Student: The target is a HEPN domain-containing protein from the TACK group, and its site is a mostly helical surface with a short loop. The binder is a nanobody.

Target sequence: MMDEYRKGWALRYLREAKAELEAARKIPYMAPSLVVESIRKARNAIYYSLGEPAFIEVLVREEARKVKPTNDSVLRFLMEIEEMVQQLAQLEEVNGEAMMNQADTLVQIATDIVETLTEERFEN

Starting binder: QLQLVESGGGLVQAGGSLRLSCTASGSMYLAGWFRQGPGKEREFVAVIVLSDGSTYYVDSVKGRFTISRDNAKNTLYLQMNSLKSEDTAVYYCAAASEDNPNIIYWGKGTRVTVSS

In silico complex, binder last:
């Protein structure tokens, strides 16, 4: 039940993130808004794949308050994702190509994580 | 394996109060309350970081709901005041333990119905 709920939302957010990024390529005036929405949904897909988004947001916030970096590789990865999202959201007037390249990277990372975790949970 | 058992749900009139409890089978690091109405996404309500007591709330419950804990009993509380009909939902306790902080354990839920 809980795994199927999170899996369903992870897949939905991933699908929507891909669709919004593709729309950003076709509608230049809308691209900054669509890219920001795409990266936030890609992050949500990652968050649902790894746990509960509200808990992960708290974990990331609490870790950012610490002086020393964590040794937990998953938590460090999540901090890097959050930093990427924050940077892209703050640079609304940024060059579209650089912004699109970083968004493509995040969506591909989300795709890899969701497909890996879905397959492990379904097939074996 | 962390097991969570909620209690305290029930029927209450709008404007009333109710306190939910969640007893855990072990130590919690991060714990919170979520709620789900029929056909809706599960909604975050409140979270507490148990090491320092920091709390976070969804805007719609700020000033009305209070999350708290009793570490000696491994118990989490949600004090709900000034209840509204839109607070009607199944309320779930959720927690992470320090041993596996990226694994979230869920209770089975307790129903809260707020009548007009």
């Amino acid at each position: 039940m809980m795994d199927e709920y999170r899996k369903g939302w992870a897949l939905r957010y991933l699908r929507e993130a891909k669709a919004e990024l593709e729309a950003a390529r076709k509608i230049p005036y809308m691209a900054p808004s669509l890219v920001v929405e795409s990266i936030r949904k890609a992050r949500n897909a990652i968050y649902y794949s790894l746990g509960e988004p509200a808990f992960i947001e708290v974990l990331v916030r609490e870790e950012a308050r610490k002086v020393k970096p964590t040794n937990d590789s998953v938590l460090r990865f999540l901090m890097e994702i959050e930093e990427m999202v924050q940077q892209l959201a703050q640079l609304e007037e940024v060059n579209g190509e650089a912004m699109m390249n970083q968004a493509d990277t995040l969506v591909q990372i989300a795709t890899d994580i969701v497909e890996t975790l879905t397959e492990e949970r379904f097939e074996n | 394996q962390l097991q969570l058992v909620e209690s305290g749900g029930g029927l209450v009139q709008a404007g009333g109060s109710l306190r939910l409890s969640c007893t855990a089978s072990g130590s919690m690091y991060l714990a919170g309350w979520f709620r789900q109405g029929p056909g809706k996404e599960r909604e975050f309500v409140a979270v507490i970081v148990l090491s320092d007591g920091s709390t976070y709330y969804v805007d719609s419950v700020k000033g009305r709901f209070t999350i708290s804990r009793d570490n000696a009993k491994n118990t989490l509380y949600l004090q709900m005041n000034s209840l509204k009909s839109e607070d009607t939902a199944v309320y779930y306790c959720a927690a992470a333990s320090e041993d596996n902080p990226n694994i979230i354990y869920w209770g089975k839920g307790t129903r809260v119905t707020v009548s007009s």

How should I read the comparisons?

Tutor: Every structure and verdict here comes from prediction, with no affinity measured. Each step is compared with the parent sequence, the best design so far. Numbering is sequential along each chain, and substitutions are always in the binder.

Student: Binder A96 grazes target F55, and N102 grazes target L50 and G51. Would A96K/N102D bind better or worse than the start?

Tutor: Worse, by prediction, with no reliable pose. The new charges may sit poorly beside nonpolar residues, but their effects can't be separated.

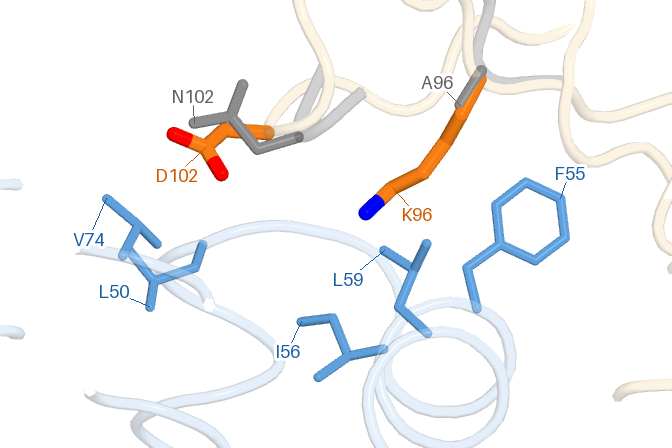
A96K/N102D overlaid on the parent pose, old side chains gray and new orange, with target L50, F55, I56 and L59 in blue. Only one of the repeated predictions is pictured each time, with dashes for its possible hydrogen bonds; the discussion ignores those that don't recur across predictions.

Student: Binder Y29 rests against target L59. Which way does Y29F shift affinity?

Tutor: Likely downward, and no dependable pose emerges. Only a hydroxyl is removed, and the L59 contact doesn't explain why that matters.

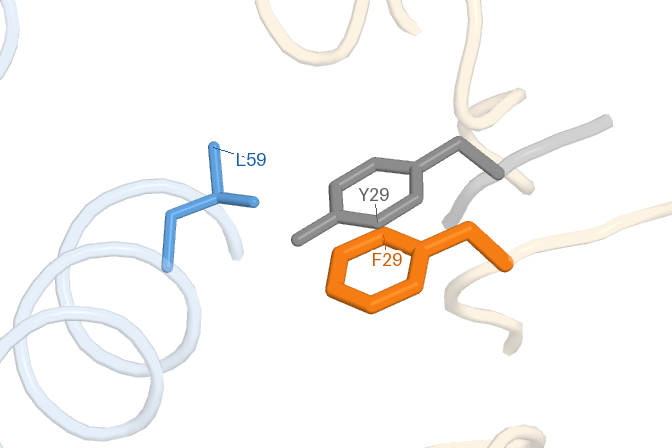
Y29F beside target L59.

Student: With Y29 on target L59 and N102 skimming target L50 and G51, true or false: Y29W/N102L strengthens binding?

Tutor: True, predicted binding improves greatly, and this becomes the parent sequence. W29 keeps target L59, while L102 meets target I56. Leucine plausibly buries more nonpolar surface, though either substitution could contribute.

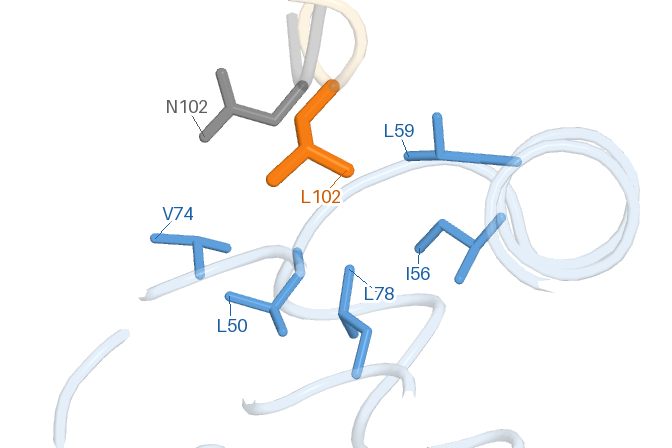
N102L among target L50, I56, L59, V74 and L78.

Student: Should L102G, removing that side chain from target I56, go into affinity maturation?

Tutor: No; it is predicted to undermine binding severely, leaving no convincing pose. That suggests leucine's packing matters, although glycine may also loosen the loop.

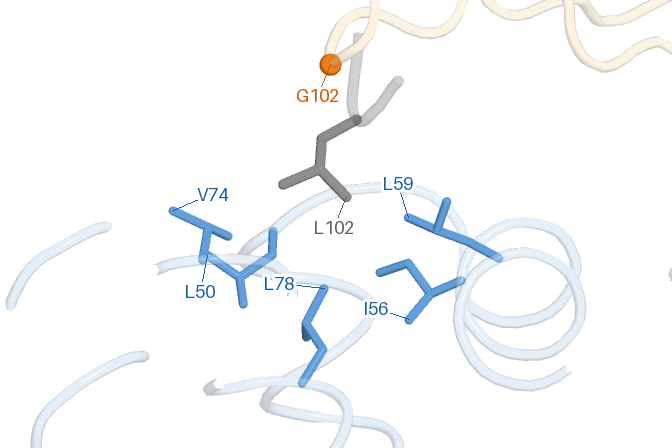
L102G overlaid on the parent pose near target L50, I56 and L59.

Student: Binder L30 lies against target F55 and V58. Would L30V bind better or worse?

Tutor: Far worse, in the model. V30 contacts target F55 and L59 but misses V58. Among other shifts, binder E41 loses hydrogen bonds to target Y13 and Y48. The shorter, branched side chain may reseat the whole binder.

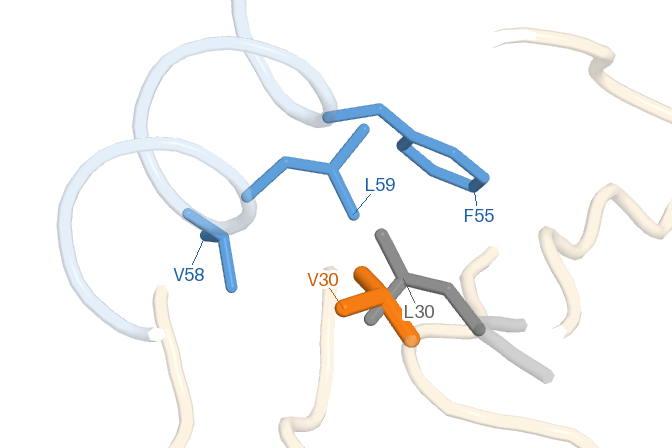
L30V with target F55, V58 and L59.

Student: Binder V49 touches target E62. Where does V49Y send affinity?

Tutor: Sharply downward, the prediction says, with no trustworthy pose. Tyrosine may be too large for the space.

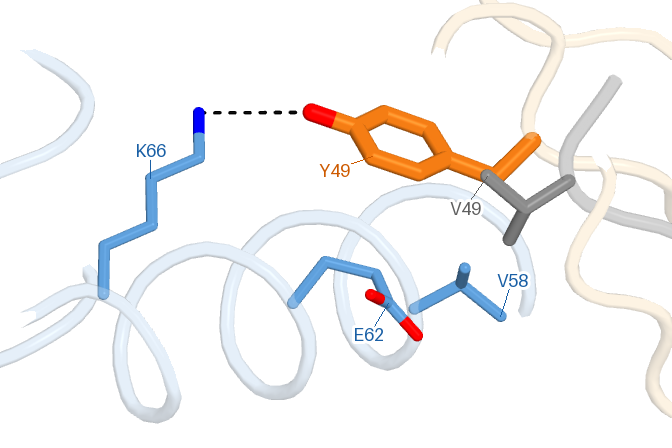
V49Y near target V58, E62 and K66.

Student: Besides V49 on target E62, binder A94 brushes target F55. True or false: V49Y/A94W strengthens binding?

Tutor: False; computed binding is much weaker and placement uncertain. V49Y already does badly alone, so this shows only that A94W doesn't rescue it.

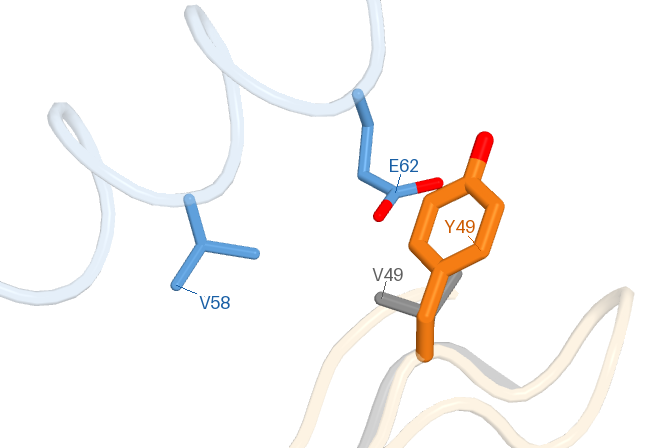
V49Y overlaid on the parent pose beside target V58 and E62.

Student: Binder D52 sits near the similarly charged target E62, and I104 contacts target F55. Should D52G/I104V go forward?

Tutor: Optional; predicted binding is about the same, so the parent sequence stays. V104 retains target F55, and G52 has no steady partner. Binder E41 and R42 lose hydrogen bonds, perhaps offsetting any relief from repulsion.

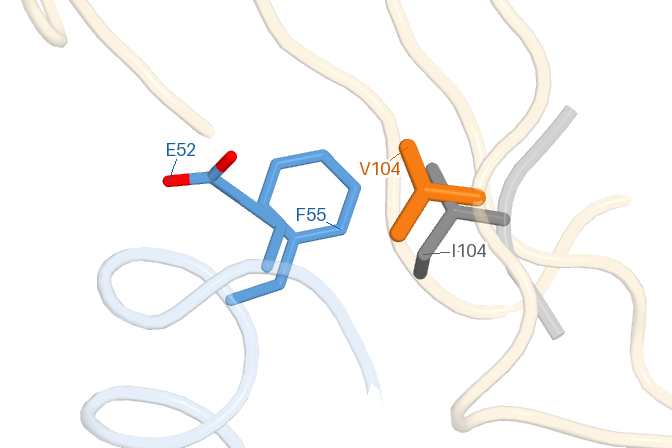
I104V beside target E52 and F55.

Student: Binder Y56 leans on target V58 and R61 and hydrogen-bonds to E62, while P101 has no steady contact. Is Y56L/P101T better or worse?

Tutor: Much worse, as modelled, without a reliable pose. Leucine cannot make tyrosine's hydrogen bond, but replacing proline could also disturb its loop.

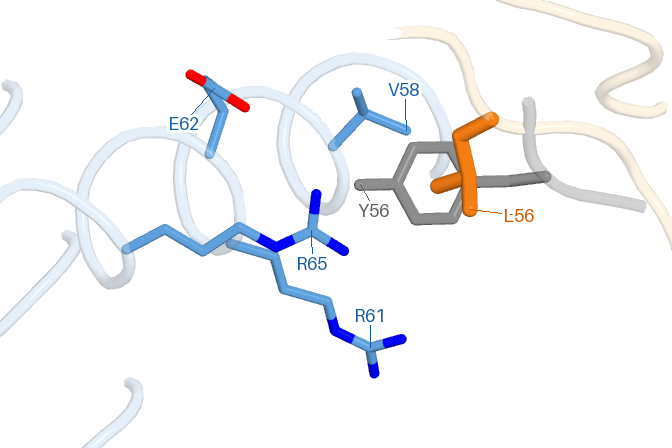
Y56L with target V58, R61, E62 and R65.

Student: Binder A96 now presses against target F55. Predict how A96G shifts affinity.

Tutor: Upward; affinity likely rises, and A96G joins the parent sequence. G96 only skims target F55, while binder E41 gains packing against target Y48. Removing a methyl group may let the binder settle more comfortably.

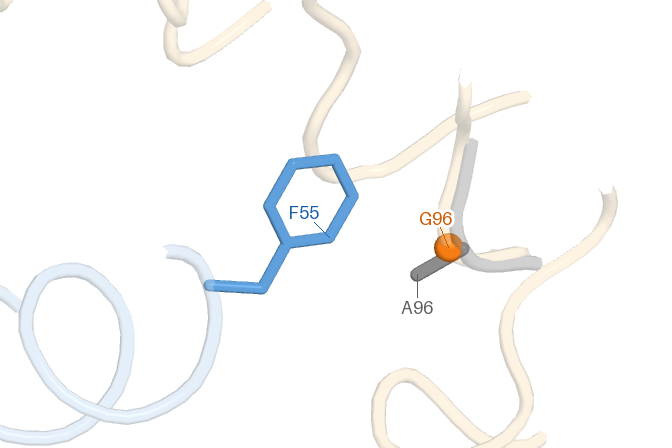
A96G beside target F55.

Student: Binder L30 contacts target F55 and V58, and A94 just reaches F55. True or false: L30F/A94L strengthens binding?

Tutor: False; expected binding weakens greatly, and no clear pose emerges. Enlarging two residues around the same target ring may overcrowd it.

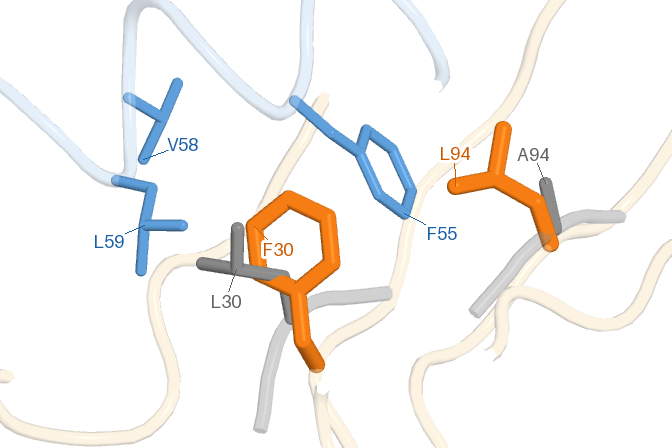
L30F/A94L overlaid on the parent pose with target F55, V58 and L59.

Student: Should L30D/L102G be included? Those leucines cover target F55 and V58, and target I56, respectively.

Tutor: No; modelled binding suffers badly, with no credible pose. L102G is already damaging alone, and aspartate against a hydrophobic patch may add a cost for shedding water.

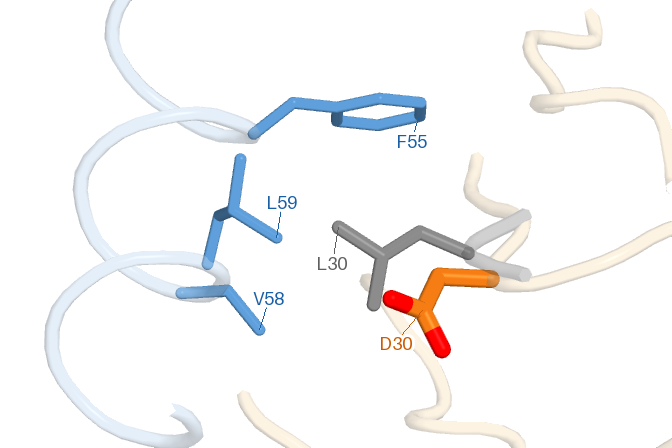
L30D overlaid on the parent pose near target F55, V58 and L59.

Student: Binder L30 sits on target F55 and V58, and V47 also meets F55. Would L30F/V47I bind better or worse?

Tutor: Better, by prediction, making it the parent sequence. F30 spans target F55, V58 and L59, and I47 spans target A54, F55 and V58. Binder A94 gains packing on F55, while W29 leaves L59. Fuller coverage probably helps, though neither substitution is isolated. Since F30 is tolerated here, A94L looks the likelier problem in L30F/A94L.

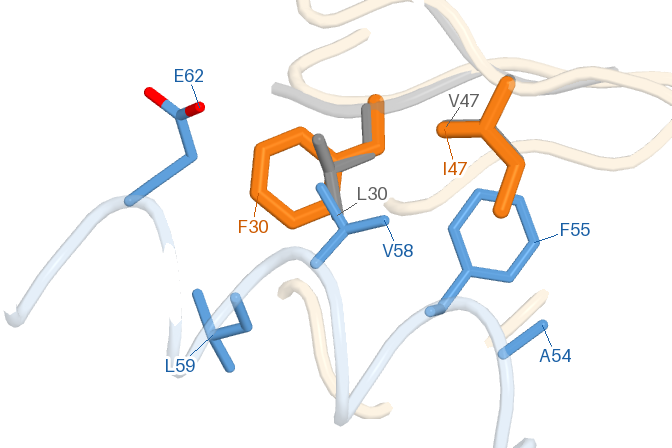
L30F/V47I against target A54, F55, V58 and L59.

Student: Binder D52 remains near target E62, and Y56 touches target V58 and hydrogen-bonds to E62. Which direction does D52K/Y56E take affinity?

Tutor: Likely steeply downward, with the pose unresolved. Lysine might suit target E62, but glutamate sacrifices the aromatic ring and puts a new negative charge nearby.

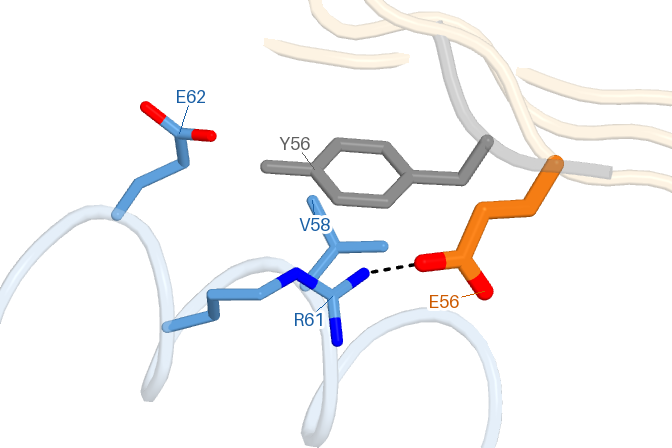
Y56E near target V58, R61 and E62.

Student: Binder I47 covers target A54, F55 and V58, and I104 adjoins F55. True or false: I47V/I104T strengthens binding?

Tutor: False; predicted binding is far weaker. V47 loses target A54, and T104 contacts target E52 and F55. Thinner hydrophobic cover probably outweighs a salt bridge gained between binder R42 and target E52.

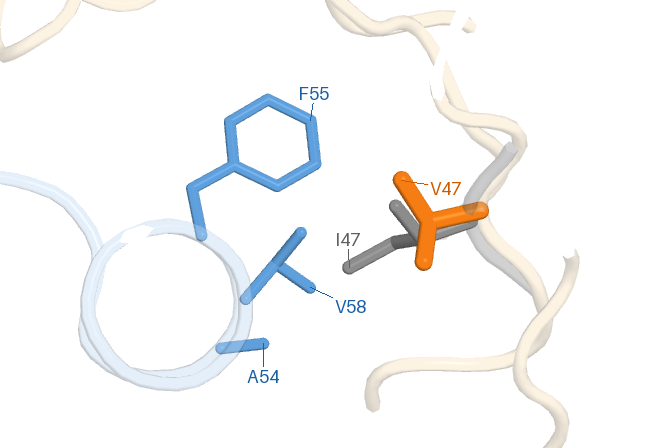
I47V with target A54, F55 and V58.

Student: Binder A31 lightly touches target F55, which I104 packs against. Does A31W/I104F belong in affinity maturation?

Tutor: No; it is expected to hurt binding badly. W31 still only grazes target F55, while F104 reaches target G51, E52 and F55. These contacts don't explain the drop, though the bulky rings might introduce strain.

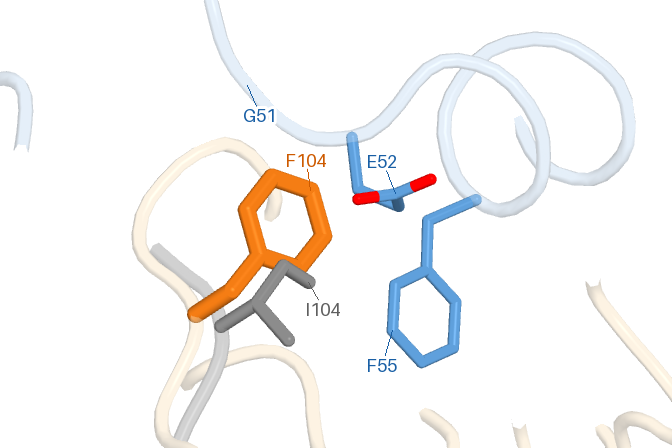
I104F beside target G51, E52 and F55.

Student: Binder L102 still rests on target I56. Is L102G better or worse in this parent sequence?

Tutor: Far worse again in the prediction, with no settled pose. The intervening gains apparently cannot replace this leucine.

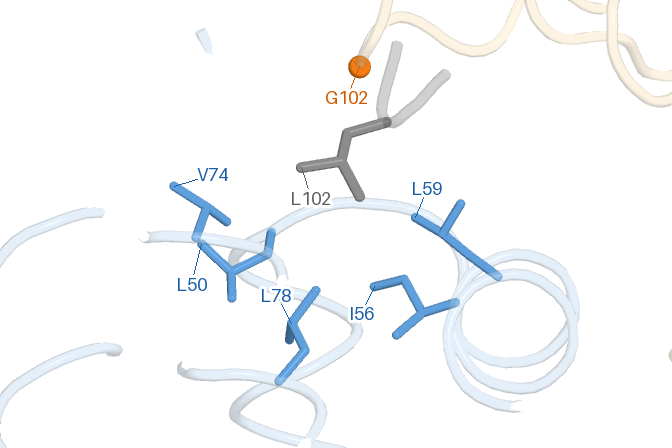
L102G overlaid on the parent pose among target I56, V74 and L78.

Student: Binder G32 and A95 each brush target F55. Which way does G32Y/A95L move affinity?

Tutor: Predicted affinity falls a long way, and the binder cannot be placed confidently. Larger side chains may crowd target F55 or disrupt the nanobody's own packing.

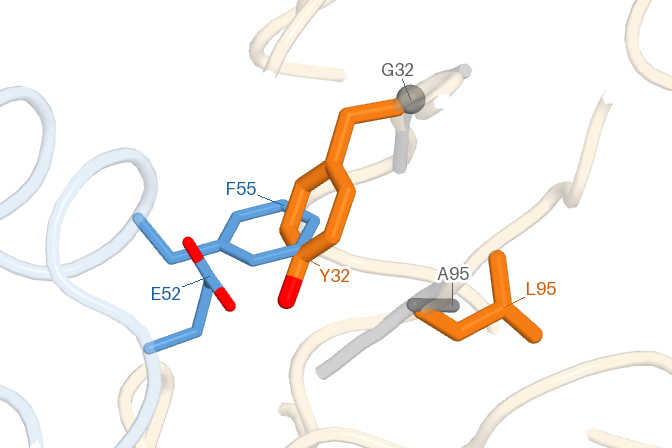
G32Y/A95L overlaid on the parent pose near target E52 and F55.

Student: Which design comes out best overall?

Tutor: The one carrying Y29W/L30F/V47I/A96G/N102L. It is predicted to bind far better than the start, with moderate confidence in its interface.

Final binder: QLQLVESGGGLVQAGGSLRLSCTASGSMWFAGWFRQGPGKEREFVAIIVLSDGSTYYVDSVKGRFTISRDNAKNTLYLQMNSLKSEDTAVYYCAAGSEDNPLIIYWGKGTRVTVSS

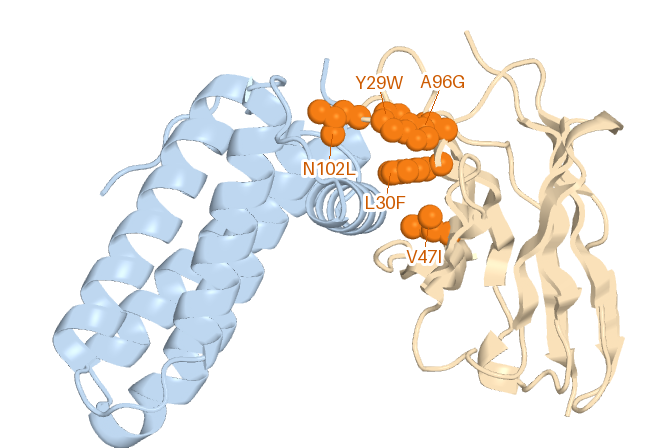
The final complex, with the target pale blue, the binder pale orange and side chains differing from the start as orange spheres.

Student: So what does this target want from a binder?

Tutor: The predictions favor closely fitted hydrophobic cover over target A54, F55, I56, V58 and L59. Binder F30, F34, I47 and I104 surround F55, while L102 supplies a nonpolar side chain against I56. Polar contacts flank that patch: binder Y56 hydrogen-bonds to target E62, E41 to target Y13 and Y48, and R42 makes a backbone hydrogen bond with target Y5.

They also favor glycine at binder position 96 and compact valine over tyrosine at 49. Keeping 31, 32, 94 and 95 small looks prudent, though that evidence comes from paired substitutions. They disfavor trimming binder positions 30 or 102 and, again judging from pairs, replacing Y56 or bringing charged or polar side chains against the hydrophobic patch.